# Nanobody design against tellurium resistance protein TerW

Target, TerW: MLLSPKQFRNFKLTLLLSHGKPVSKARIIRELNCSEPTLTRALRELRDLYCADIRFSKIGITYQLVDKGMLTKKDVKRIEELLAQHLSLKAEEATSHVFLDKEKKKPVSLSLRMSVIRKIDGLSHRLETTRSEIVEMVVDRFIEMLLKETLNSESPKQKMP

Starting nanobody, numbered sequentially along the chain: QVQLVESGGGLVQAGGTLKLSCAASGSTSGISAMAWYRQAPGKQRELVASINSEGRINYADSVKGRFTISKDNAENTLYLRMNSLKPEDTAVYYCKALLLLDSSTVSYWGQGTQVTVSS

Computed backbone of the complex, before any changes:
Amino acid sequence: MLLSPKQFRNFKLTLLLSHGKPVSKARIIRELNCSEPTLTRALRELRDLYCADIRFSKIGITYQLVDKGMLTKKDVKRIEELLAQHLSLKAEEATSHVFLDKEKKKPVSLSLRMSVIRKIDGLSHRLETTRSEIVEMVVDRFIEMLLKETLNSESPKQKMP
Amino acid sequence: QVQLVESGGGLVQAGGTLKLSCAASGSTSGISAMAWYRQAPGKQRELVASINSEGRINYADSVKGRFTISKDNAENTLYLRMNSLKPEDTAVYYCKALLLLDSSTVSYWGQGTQVTVSS
């Protein structure tokens, strides 16, 4: 199963520190692809979880796991395996996306009741996505149910190119 | 799913001894570490002692030489023998079990057992 961004960061941070040598803050931020506040929270979570002693050096601007606490070599090996599985699944997912025909989008004009438009816009705003994505999400989830029975309802930022 | 039940707490005079037990049940084969924590009134919960599946043991400085952690793997029971108890050892003592799952490392906690040391 693919890891969430937070799960990935927590496992990756654990692995980066696991050998007990100093690791630069810059390398950690780059490898976790995170902000400094996010790193600070991840370090606190790791310290709390394992009762680990992770020390910061002002001279080298490094973090070092000086006491593993409850962390075992078996845990580290398993975390390494889980991270490798995650990266392999992401690579397979990207390859499948490239080889699949992308569904062509076609503009469609619809007249909808204002109450329906408000529901679509409310969810579009909360999920930070487009009206089209909300409509597709609803159709994907419920169309098969409607075919079988009667029924009645996936920015932020933006990211896009 | 792991359940932890602590026992062995109570009232004891300073200089006395108690032995705490924490029985683990449920899906216990994946436990990678267990620990005792304590929380005195008005204070944050703190680590007392830990033992992992590799046999690594850690103690808080305040209890070194007085407390001994041990684990019976056959019974999945964690112990804390507390000698030379002091009034400052008064707290609720909690058992923790640590498991590495496929998506995260998780902690399970017991309900706690009260230890009161009178002077």

All structures and outcomes described here are computed predictions that were not verified by experiment.

1. Following A to G at position 33 and S to D at position 103, the binder was predicted to hold TerW more tightly and became the current lead. In CDR1, losing the methyl group left position 33 only grazing target M70. In CDR3, where serine had made little contact, D103 formed a backbone hydrogen bond to target Q7. Either edit could have supplied the gain.

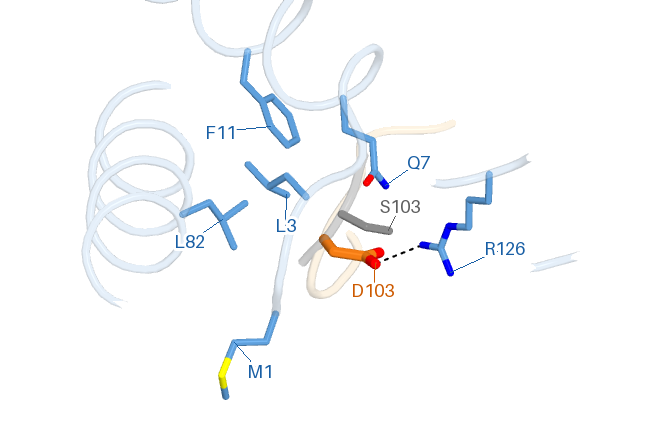
S to D at position 103 near target L3, Q7, F11 and L82, with the old side chain gray, the new one orange and target residues blue. Throughout, dashed lines are the polar contacts of just the one model drawn; the description keeps to bonds found in a majority of the models.

2. The model suggested that R to K at position 56 and T to W at position 105 raised affinity, and both edits were carried forward. In CDR2, R56 had rested against target G69, whereas K56 formed a salt bridge with target D67. In CDR3, W105 kept threonine's packing against target L49 and Y50, hydrogen-bonded to Y50 and reached L71 and D75. The broad indole ring probably covered this largely hydrophobic patch more fully.

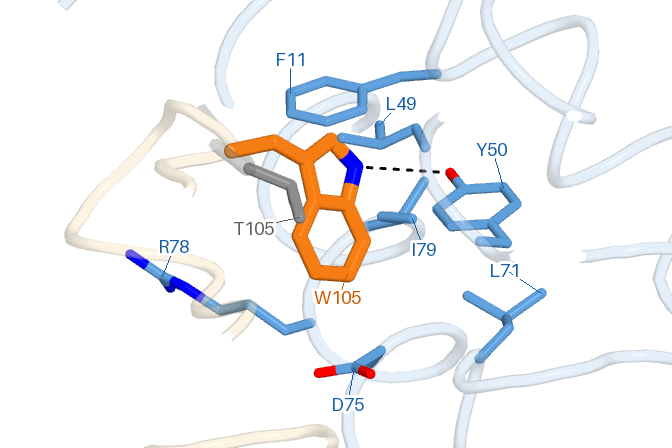
T to W at position 105, with target L49, Y50, L71 and D75.

3. Swapping in K to R at position 96 and L to K at position 99 was expected to give a stronger binder, and this candidate became the current lead. K96 had hydrogen-bonded to the backbone of target L49, while R96 reached the backbones of both D48 and L49, plausibly because its guanidinium group can span neighboring carbonyls. Position 99, also in CDR3, had no lasting target contact before or after. The contacts pointed to R96, although the edits were never separated.

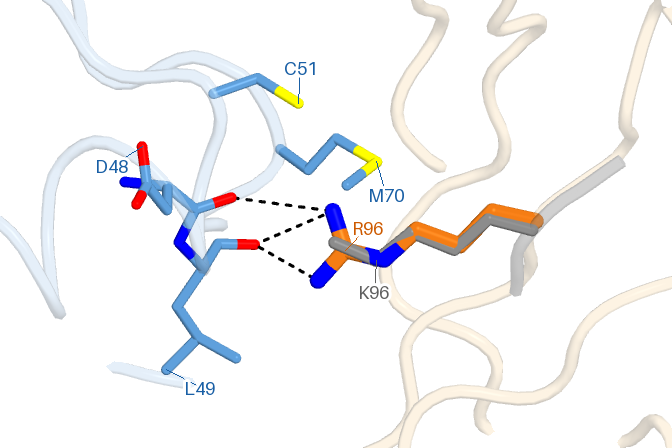
K to R at position 96, with target D48, L49, C51 and M70.

4. Predicted binding after S to Q at position 32 and L to W at position 100 deteriorated, so the current lead stood. In CDR1, Q32 lay against target D75 without the hydrogen bond that serine had made. W100 kept leucine's contacts with target F11 and R78 and added I79 and L82, but binder N52 and D103 lost their hydrogen bonds to target G69 and Q7, respectively. The extra bulk may have cost more in polar contacts than it returned in packing.

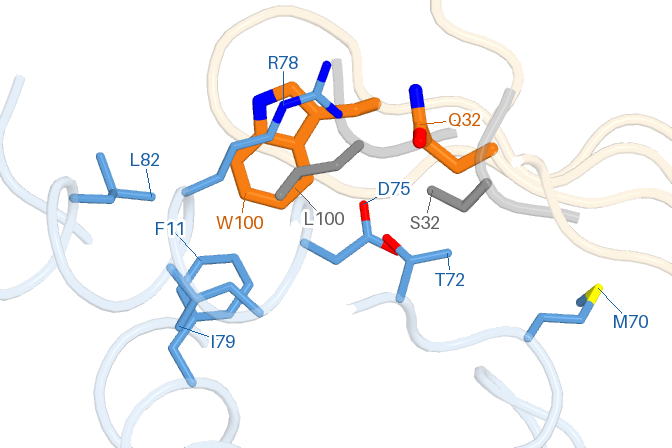
L to W at position 100 and S to Q at position 32, with target F11, D75, R78, I79 and L82.

5. Following N to Q at position 52 and S to Q at position 104, the candidate was predicted to bind about as tightly as the current lead, which was retained. Q52 still lay against target M70 and T72, while its hydrogen bond moved from the backbone of target G69 to that of L71. Q104 lost serine's hydrogen bond to target Q7, suggesting that this bond was dispensable.

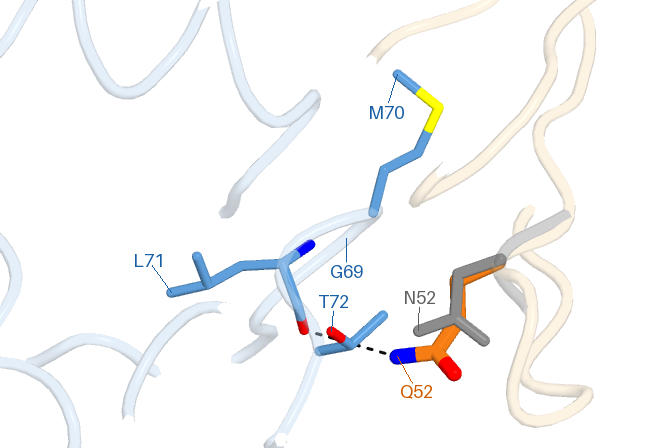
N to Q at position 52, with target G69, M70, L71 and T72.

6. The model suggested that K to N at position 56 and D to T at position 103 left affinity about where it was, and neither edit was kept. N56 replaced the salt bridge with hydrogen bonds to target D67 and the G69 backbone. T103 kept the backbone bond to target Q7, added a side-chain bond to it, and exchanged contact with target L82 for M1. These contacts, and a new salt bridge from binder E54 to target K68, may have offset the losses.

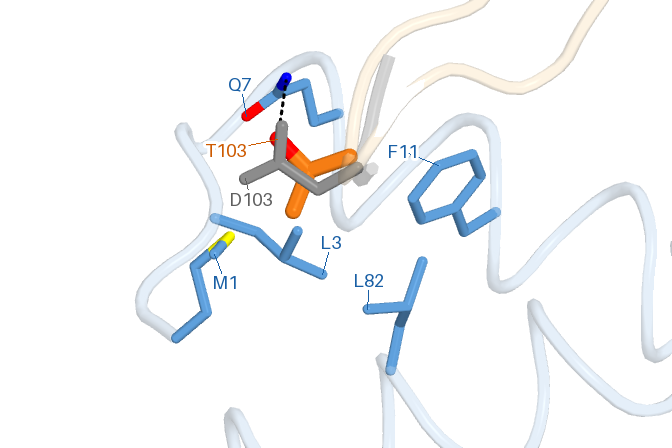
D to T at position 103, with target M1, L3, Q7 and L82.

7. Swapping in S to T at position 32 and L to F at position 98 was expected to give a far weaker binder, and the candidate was dropped. T32 preserved the hydrogen bond to target D75. In CDR3, F98 still touched target L49 and M70 but traded Y50 for C51. Binder R96 gained a salt bridge with target D48 yet lost its bond to the L49 backbone, and binder D103 came away from target L3 and L82. The rigid ring may have fitted poorly in leucine's place, though T32 could also have contributed.

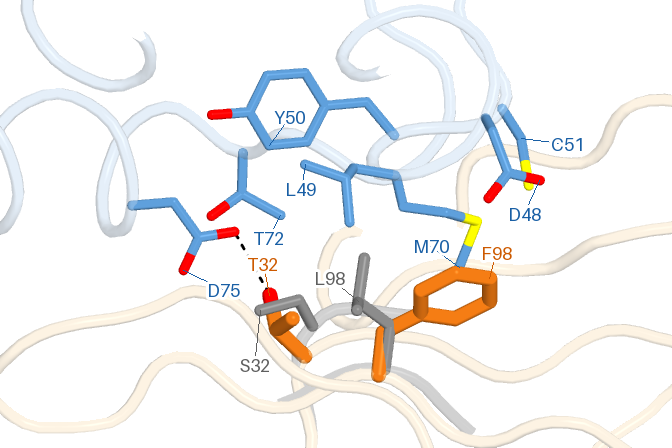
L to F at position 98 and S to T at position 32, with target L49, Y50, C51, M70 and D75.

8. Computed binding after G to L at position 33 and D to K at position 103 deteriorated sharply, leaving the current lead in place. L33 pressed against target Y50 and M70, where glycine had made almost no contact. K103 kept the backbone bond to target Q7 but no longer met L3 or L82. In CDR2, binder S50 lost contact with target M70, and binder N58 lost its bond to target D67. Crowding by leucine and the charge reversal at position 103 were both plausible causes.

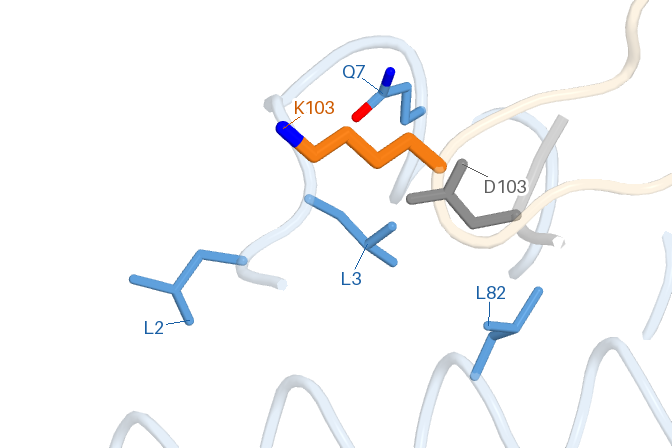
D to K at position 103, with target L2, L3, Q7 and L82.

9. Following N to Y at position 52 and N to A at position 58, the candidate was predicted to bind far less tightly and was set aside. In the current lead, N52 hydrogen-bonded to the backbone of target G69 and lay against M70 and T72, while binder N58 bonded to target D67. The model could not place this candidate reliably, so its new contacts were unknown. Tyrosine may have been too large, and alanine's side chain cannot form a hydrogen bond.

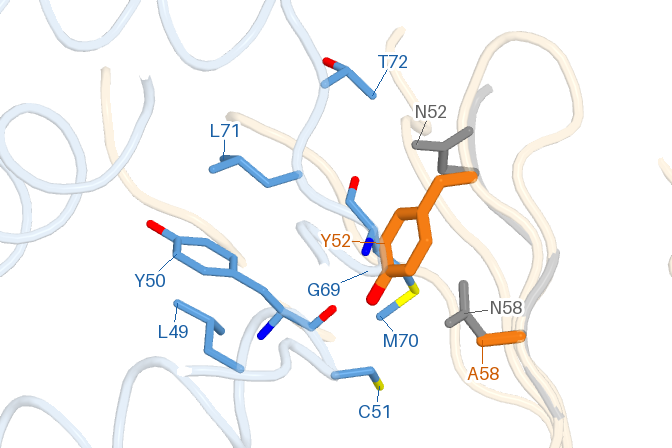
N to Y at position 52 and N to A at position 58, overlaid on the earlier design's pose, with target G69, M70, L71 and T72.

10. The model suggested that S to A at position 53 and D to Y at position 103 left affinity roughly unchanged, so the current lead stayed. Position 53 in CDR2 only brushed target T72 with either side chain. Y103 kept aspartate's contacts with target L3, Q7 and L82 and also reached M1. This site appeared to have room for an aromatic ring without rewarding it.

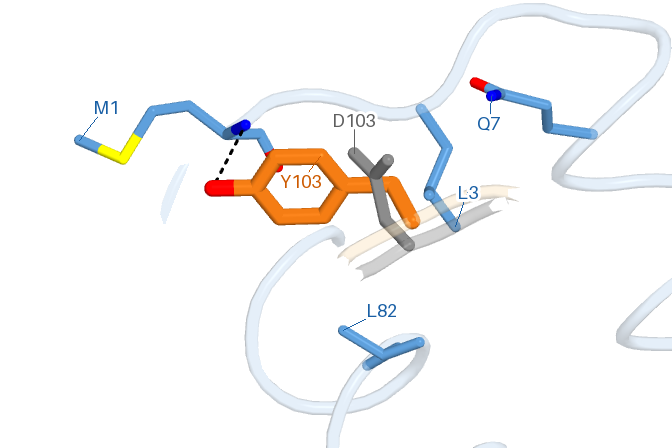
D to Y at position 103, with target M1, L3, Q7 and L82.

11. Swapping in D to S at position 103 and S to N at position 107 was expected to give an about equally good binder, and neither edit was adopted. S103 lost packing against target L3 but retained L82 and the backbone bond to Q7. Position 107 in CDR3 stayed at the fringe of target L49. Since serine could return at little apparent cost, G33 may have mattered more than D103 in candidate 1.

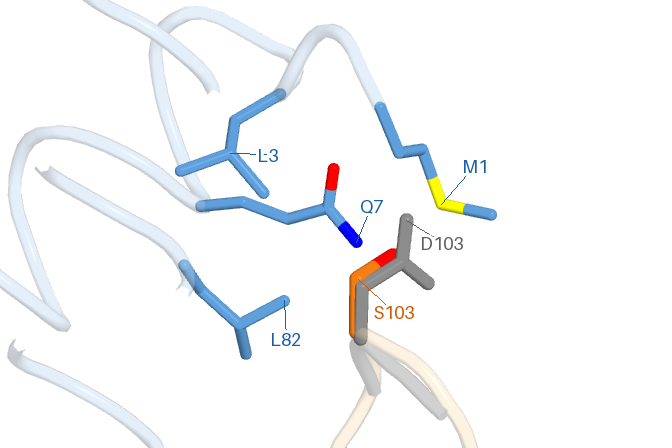
D to S at position 103, with target M1, L3, Q7 and L82.

12. Modeled binding after G to A at position 33 and W to T at position 105 deteriorated, and both reversions were discarded. A33 regained its packing against target M70. T105 still engaged target L49 and Y50, including the Y50 hydrogen bond, but fell short of L71 and D75. Binder N52 and D103 also lost their bonds to target G69 and Q7. The decline could have come from reduced coverage at position 105, the added methyl at position 33, or both.

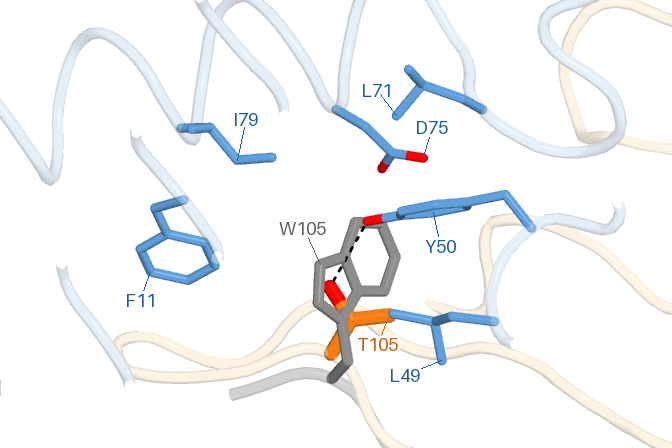
W to T at position 105, with target L49, Y50, L71 and D75.

13. Following D to S at position 102 and S to R at position 104, the candidate was predicted to bind about as well as the current lead and did not replace it. D102 had only skimmed target R78 and L82, whereas S102 made a backbone hydrogen bond to R78. R104 gave up serine's bond to target Q7. Either these CDR3 changes balanced each other or neither mattered much.

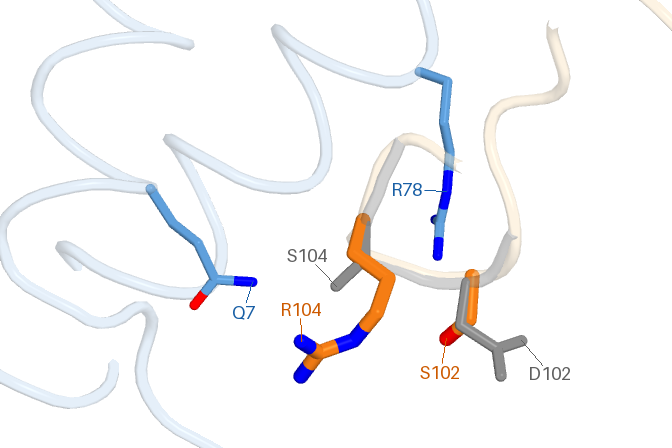
D to S at position 102 and S to R at position 104, with target Q7 and R78.

14. The model suggested that K to R at position 56 and W to T at position 105 lowered affinity, so the current lead was kept. Both lysine and arginine at position 56 formed the salt bridge with target D67. T105 again failed to reach target L71 and D75, and binder D103 lost its hold on target L3, Q7 and L82. New contacts from binder L100 and D102 apparently did not compensate. Together with candidate 12, this made the loss of tryptophan the likeliest cause, though it was never tested alone.

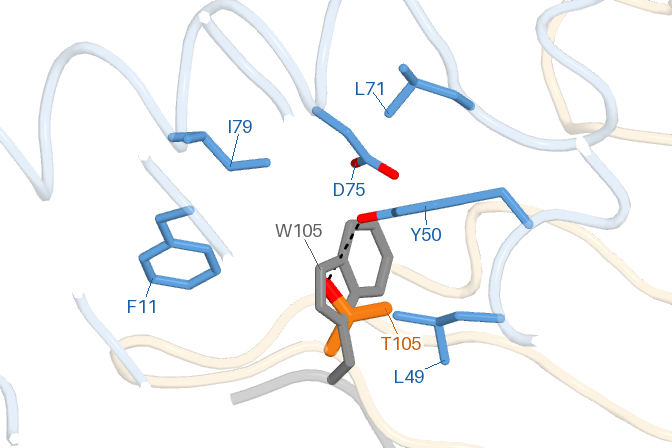
W to T at position 105, with target F11, L49, Y50, L71, D75 and I79.

15. Swapping in N to S at position 52 and D to N at position 103 was expected to give a comparable binder, and the current lead remained. S52 still touched target M70 but lost T72 and the bond to the G69 backbone. N103 reproduced aspartate's contacts with target L3, Q7 and L82. Neither the hydrogen bond at position 52 nor the negative charge at position 103 seemed essential.

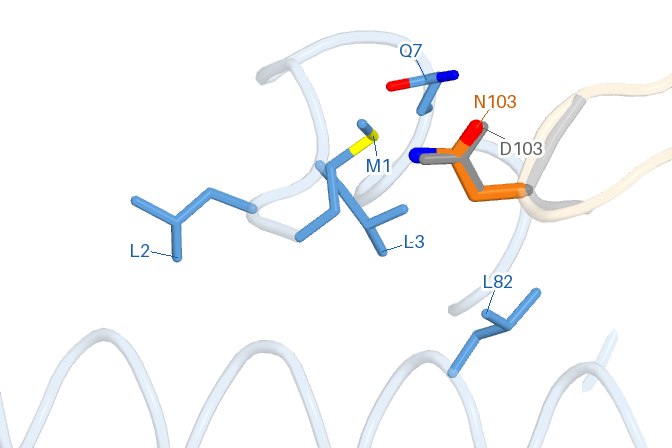
D to N at position 103, with target M1, L2, L3, Q7 and L82.

The best design overall was candidate 3, which carried G33, K56, R96, K99, D103 and W105. It was predicted to bind far better than the starting nanobody, and its interface was modeled with confidence.

Final nanobody: QVQLVESGGGLVQAGGTLKLSCAASGSTSGISGMAWYRQAPGKQRELVASINSEGKINYADSVKGRFTISKDNAENTLYLRMNSLKPEDTAVYYCRALKLLDDSWVSYWGQGTQVTVSS

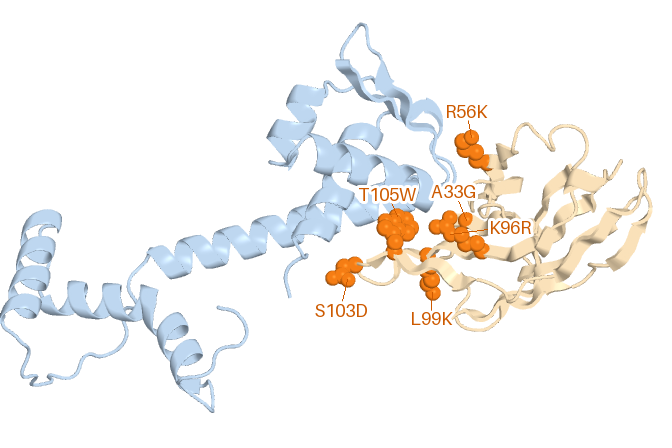
The whole final complex, with TerW pale blue, the binder pale orange and side chains that differ from the start as orange spheres.

The predictions favored a binder that covered target L49, Y50, M70 and L71 with well-fitted hydrophobic side chains: a large aromatic at position 105 and leucine at 98. Around these, the preferred binder had arginine at 96 to bond with the backbone of target D48 and L49, leucine at 100 against target F11 and R78, and glycine at 33 beside target M70. Compact polar residues at binder positions 32, 52 and 58 met target D75 and the stretch from D67 to T72, and position 56 could engage D67 through either a salt bridge or a hydrogen bond. Binder position 103 accepted aspartate, asparagine, serine, threonine or tyrosine, each keeping the backbone bond to target Q7.

The predictions disfavored candidates that shrank binder W105 to threonine or introduced Q32 with W100, T32 with F98, L33 with K103, or Y52 with A58. Because the edits came in pairs, individual roles remained inferences, but the pattern favored bulk at position 105 and argued against large additions at 33, 52, 98 and 100.